# A minibinder against a Bacillota glycosyltransferase

Target, a glycosyltransferase from Bacillota: MSSNNIKRVIHVVSDMHRGGAETMIMNIYRNIDRNKIQFDFICHYSNKIKRVENDLDYENEILNLGGRIFRTPSLGTSNPLVYINNIKNILKDNGPFVAIHIHTNKQGGFPLLGARLAGIKNRIIHSHTTEWNFKNKLYSSILKFLINTNSTKFCACGKEAAINAFW

Starting binder: MLKYDKKNGFYEINSPQDILELYLMILKDDDAGIIAIEYFEDGKFVITGFDKKGNLLYSGISKKLKQ

Predicted starting complex, target first:
């Protein structure tokens, strides 16, 4: 089969600076067959803080590997409805995507809803910590509801983290 | 090519294509509601799929991939 039938997986991240989660994503990205699968990224707010990064920013490596980077204002910079619509439009305009992976932890329900509205069938929420801390129980319930309603799969770093973080 | 090790009960991941094949297999399985990914410093990683009750459905283990 021709290699021009590349499947695309898109990741929603705060940014792609060096950190634990970002390094894990890049270790996977370096080791997949990029003639068959590619990674794209939605990053937040990094347009306004775009620094001249030497080795602390994975964005140049992403572009060199064939990935695309889309930018949108963060949830805090916009309101939830505008944010969800922005995510939806990015996904509809630049697809198809075989899956979307959300790496924004407890606020991940908002991009998950945008992905659902965009028709993305595989919507995976990641927890890069063992648990999420919430200061407001009502808000906690809303965030968990959004995540549990709009995710198709749950991903965590380790078996018990996956079970405990989401249920 | 993704190979199942019947003796030890896991999929062998020997190439980047094997990673993709197992990932897509888990995505297609609606019963596999949980994915666990563990990355080790030596470049080895494990991908595991469970149902929502915690029953193991898929297990894939890489050898060290060449860097």

All structures and binding effects here are model predictions, and experiments might show otherwise.

## The pairing strand and the first helix

In complex with the target, the A36Y+I37L mutant was predicted to be affinity-neutral. Both positions lie on the binder's third strand, which pairs with a target strand. Y36 kept alanine's contact with target G158 and added C157, while L37 still touched target C155 but lost the backbone hydrogen bond to A156. These changes may have offset each other, and the starting design remained the parent sequence.

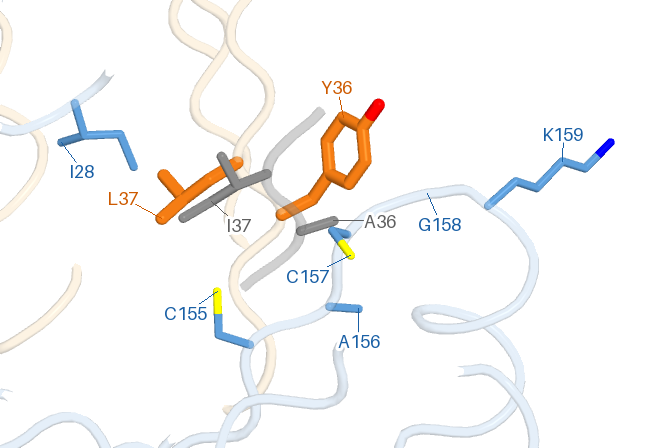
A36Y+I37L near target C155, A156, C157 and G158, with old side chains gray, new ones orange and target residues blue. Throughout, dashed lines are the polar contacts of just the one model drawn; some don't hold up in repeat predictions, and the text doesn't count them.

For E38Q, on the same strand, the computed verdict was a gain. Glutamate had only grazed target G158 and K159, and glutamine only grazed C157. Elsewhere, binder L27, I34 and K52 picked up target I124, A162 and F154, respectively, while binder I35 lost K153. Removing the charge may have let the binder settle differently. E38Q entered the parent sequence.

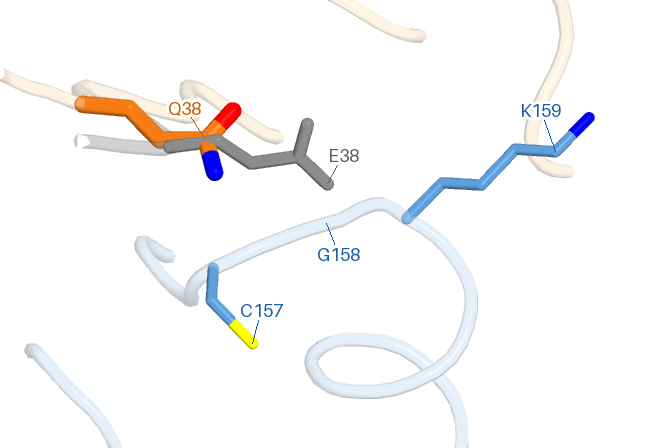
E38Q beside target C157, G158 and K159.

I34Y+L65D seemed to hurt predicted binding severely. Strand residue I34 had rested against target A162, and loop residue L65 had brushed target N31, but the mutant could not be placed with confidence. A bulky ring or a new charge could have been responsible, and the pair was dropped.

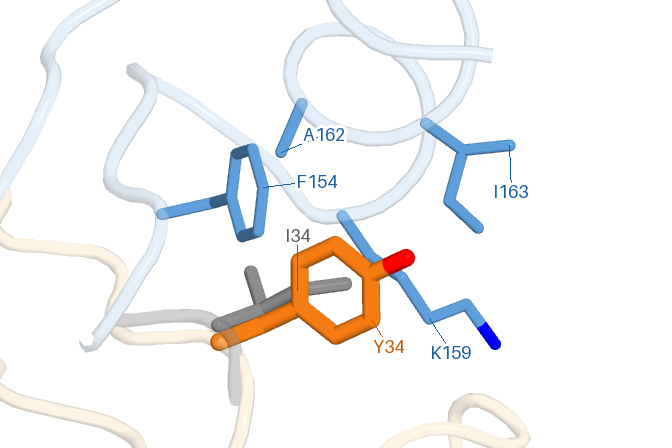
I34Y with target F154, K159, A162 and I163.

Introducing L27V into the binder's first helix raised its predicted affinity greatly. Like leucine, valine lay against target N122 and I124 and hydrogen-bonded through its backbone to K153. Binder L20 gained target I32 and F39, although binder P16, L24 and K52 lost contacts and binder K28 came near the like-charged target K7. A shorter side chain perhaps let the helix seat better. L27V was kept.

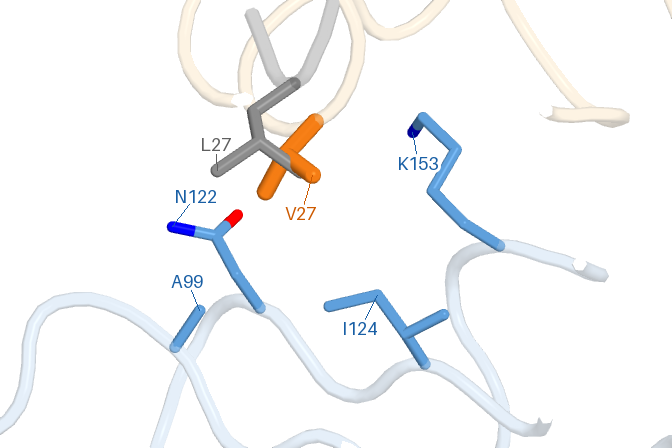
L27V among target A99, N122, I124 and K153.

G33K+F45Y appeared to improve modelled binding. On the third strand, K33 retained glycine's backbone pairing with target F154 and added side-chain contact with F154 and W167, as suits lysine's long hydrocarbon stem. On the fourth strand, position 45 exchanged packing against target I28 for a slight touch on M24. Both mutations were carried forward, their separate contributions unknown.

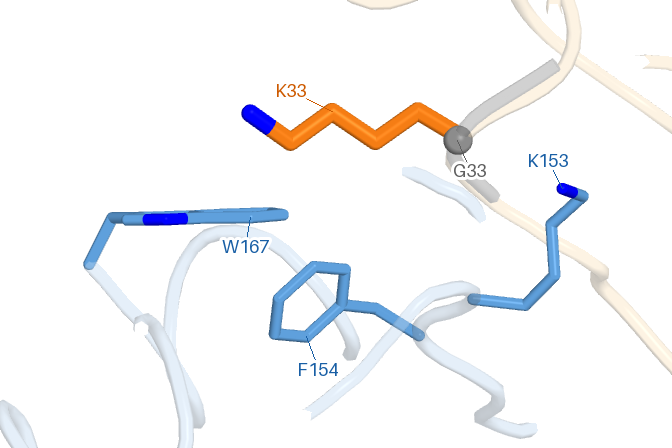
G33K beside target K153, F154 and W167.

## The second strand

The E12D mutant was predicted to leave affinity about unchanged. Neither acid made a lasting contact with the target, so shortening this side chain probably mattered little. The parent sequence kept E12.

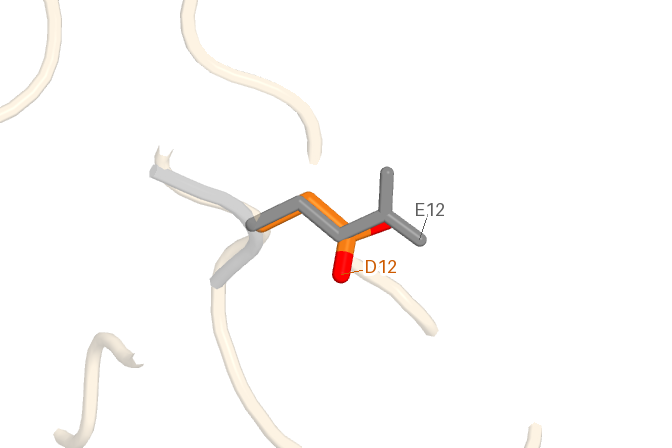
E12D, with no target residue close enough to be drawn.

## The strand pairing and its surroundings

For A36P+F50E, the computed verdict was a heavy loss. Binder A36 had contacted target G158, and fourth-strand F50 had lain against target K159. The mutant adopted a different pose in which neither position held a contact. Proline lacks a backbone NH and tends to distort strands, but loss of the aromatic ring could also have contributed. Neither mutation was kept.

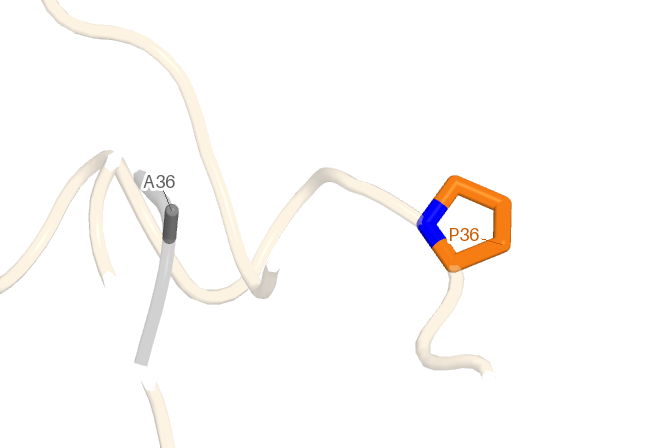
A36P, with the old binder laid onto the new pose and no target residue close enough to be drawn.

I35L seemed not to matter for predicted binding. Leucine preserved the binder's backbone hydrogen bonds to target F154 and A156 and its packing on C155, giving up only K153. Another hydrophobic side chain of equal size apparently sufficed, and I35 stayed.

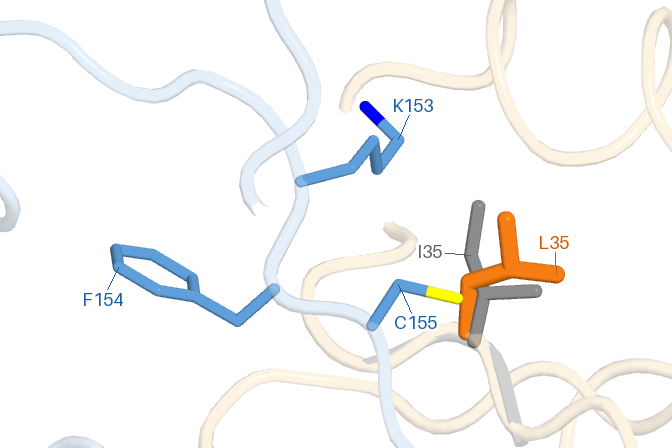
I35L against target K153, F154 and C155.

Introducing L24Q into the binder's helix lowered its predicted affinity sharply. Leucine had only lightly touched target V9, I37 and V98, yet with glutamine no reliable pose emerged. An amide may be poorly suited to these nonpolar surroundings, or may have disturbed the binder's own packing. L24 was retained.

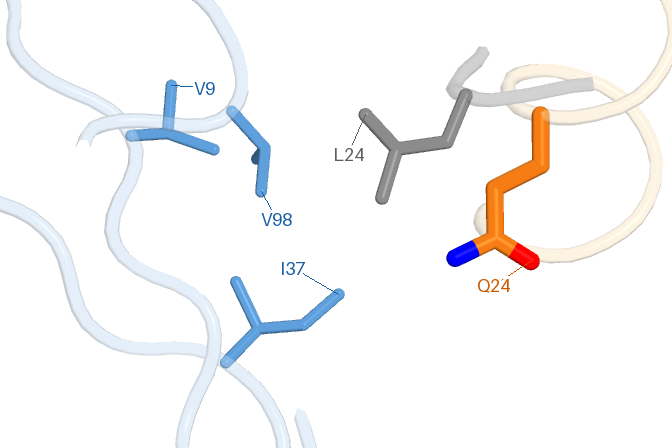
L24Q near target V9, I37 and V98.

I35Q appeared to impair modelled binding greatly. Like leucine at this position, glutamine kept the backbone bonds and the contact with target C155 while losing K153. Binder K33 and I34 also lost packing against target F154 and K159, respectively. Since leucine had been tolerated, polarity was the likelier problem, and the mutation was discarded.

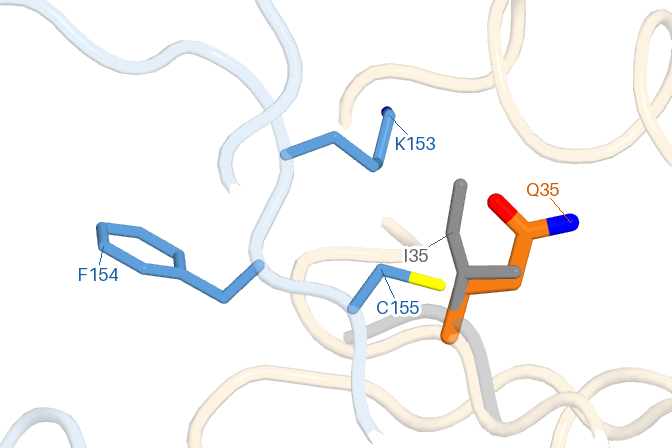
I35Q against target K153, F154 and C155.

The A32K mutant was predicted to have much lower affinity. In the loop leading into the binder's third strand, alanine had nestled against target K153 and hydrogen-bonded to it through the backbone. Lysine held no stable contact, and the pose changed. Crowding or repulsion between the two lysines could explain this. The parent sequence kept A32.

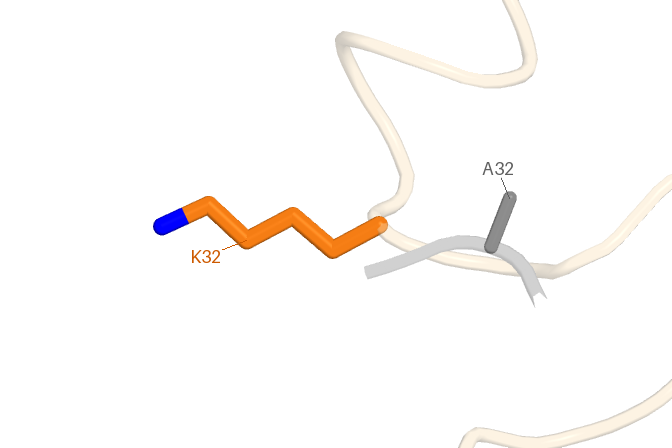
A32K, with the old binder laid onto the new pose and no target residue close enough to be drawn.

For D30R+F50H, the computed verdict was neutral. Binder loop residue D30 had scarcely reached target K153, and arginine made no persistent contact. H50 lay against target K159 as phenylalanine had, suggesting that another flat ring could serve there. The pair was not adopted.

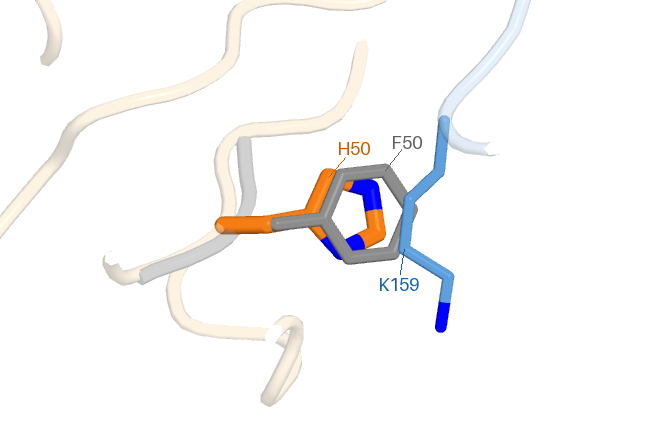
F50H beside target K159.

## The helix face and neighboring contacts

L20M+Y39E seemed to help predicted binding. On the binder's helix, flexible, nonpolar methionine covered the same patch as leucine: target I28, I32, I37 and F39. On the third strand, Y39 had by then no stable target contact, whereas E39 touched target M24 and hydrogen-bonded to N27. That bond was a plausible source of the gain, though neither mutation was tested alone. Both joined the parent sequence.

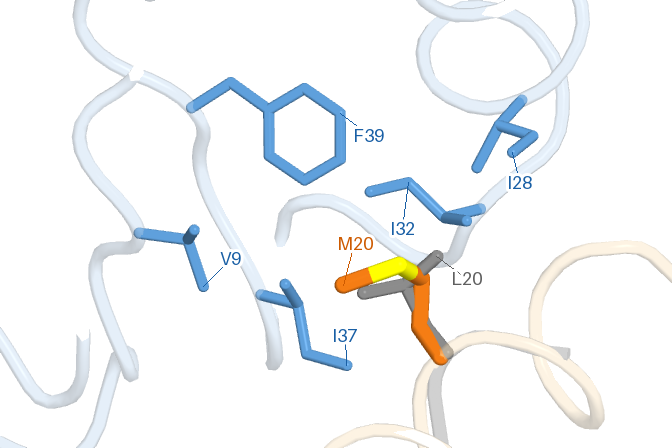
L20M among target V9, I28, I32, I37 and F39.

Introducing Y23S+L24I into the binder's helix lowered its predicted affinity. Tyrosine had both packed against and hydrogen-bonded to target H101, which the much shorter serine no longer engaged. I24 kept leucine's contact with target I37 but lost V98, and binder E39 lost its bond to target N27. Either mutation could have contributed, and both were rejected.

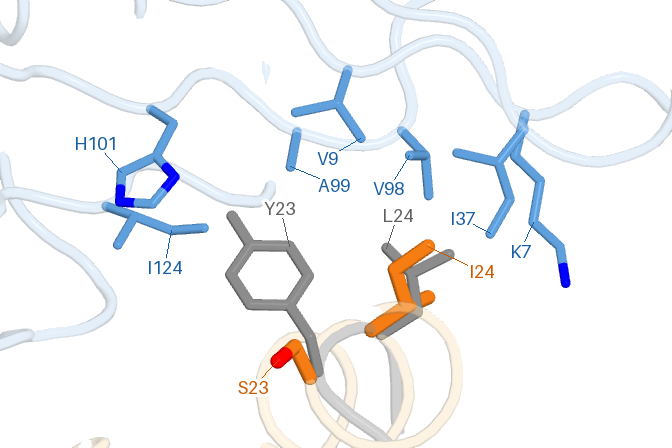
Y23S+L24I facing target V9, I37, V98 and H101.

P16H+Q67N appeared to improve modelled binding. Early in the binder's helix, histidine touched target I28 and N31, just as proline had. At the C-terminus, where glutamine had formed no lasting contact, N67 lay against target N27 and made a backbone hydrogen bond to R30. This extra attachment may have helped, though histidine's share was unknown. Both were carried forward.

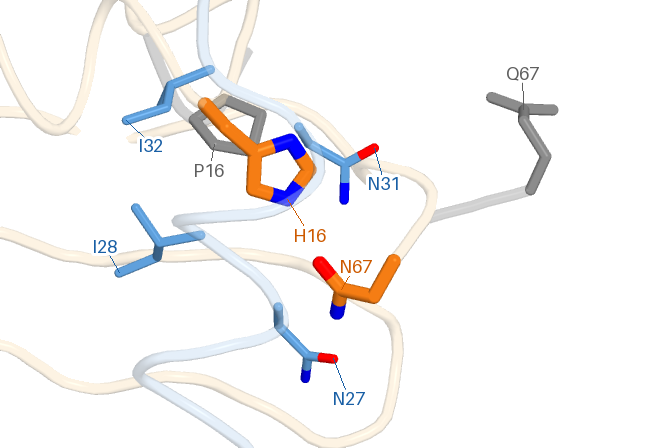
P16H+Q67N near target N27, I28, N31 and I32.

## The end of the helix and start of the pairing strand

The K28E mutant was predicted to be affinity-neutral. The binder's lysine had sat near target K7, and glutamate removed that like-charge pairing and hydrogen-bonded to target N122. Binder K33, however, lost its packing on target F154, which perhaps cancelled any benefit. K28 stayed.

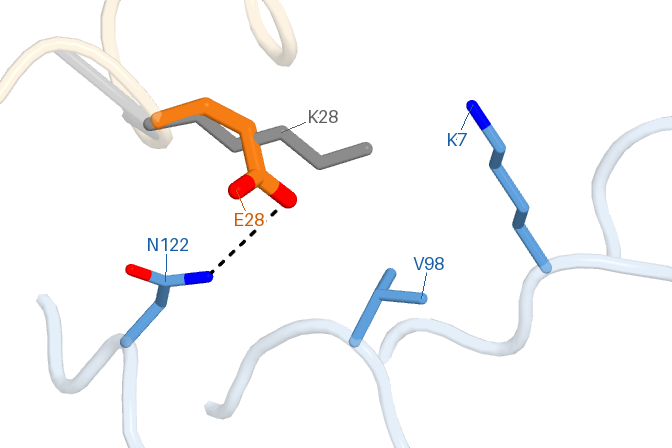
K28E near target K7, V98 and N122.

For V27S+K33L, the computed verdict was neutral. S27 kept the backbone bond to target K153 but lost valine's packing on N122 and I124. L33 kept lysine's pairing and packing with target F154 and added W167, which the lysine no longer touched. Binder Y23 gained target I124, while binder M20 lost target I32. These changes may have balanced, and the parent sequence was retained.

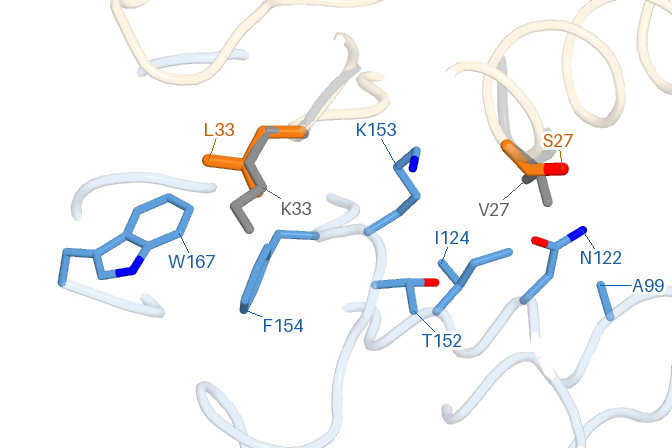
V27S+K33L with target N122, I124, K153, F154 and W167.

## What this target asks of a binder

The best design carried P16H+L20M+L27V+G33K+E38Q+Y39E+F45Y+Q67N. It had a confidently modelled interface and was predicted to bind far better than the starting design.

Final binder: MLKYDKKNGFYEINSHQDIMELYLMIVKDDDAKIIAIQEFEDGKYVITGFDKKGNLLYSGISKKLKN

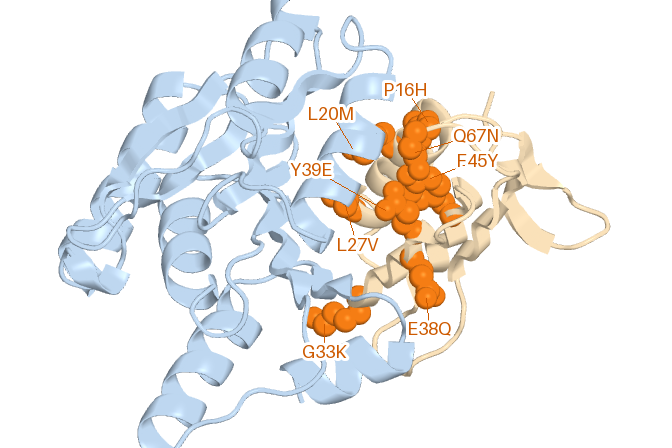
The whole final complex, with the target pale blue, the binder pale orange and side chains that differ from the start as orange spheres.

The predictions favored a binder strand whose positions 33, 35 and 37 paired through the backbone with target F154 and A156. Binder position 35 needed a hydrophobic side chain, isoleucine or leucine, against target C155. At binder position 33, lysine or leucine could cover target F154, and small A32 suited the approach to target K153.

On the binder's helix, they favored methionine or leucine at 20 for the patch around target I32 and F39, leucine at 24, and valine over leucine at 27. The tyrosine at 23, bonded to target H101, appeared worth keeping. Around the binder's edges, glutamine was preferred to glutamate at 38, either phenylalanine or histidine fitted at 50, and E39 and N67 supplied polar contacts to target N27 and R30, though both arrived in double mutants.

The clearest things to avoid in the binder were glutamine at 24 or 35 and lysine at 32. The predictions also disfavored I34Y+L65D, A36P+F50E and, less strongly, Y23S+L24I, without showing which member of each pair was responsible.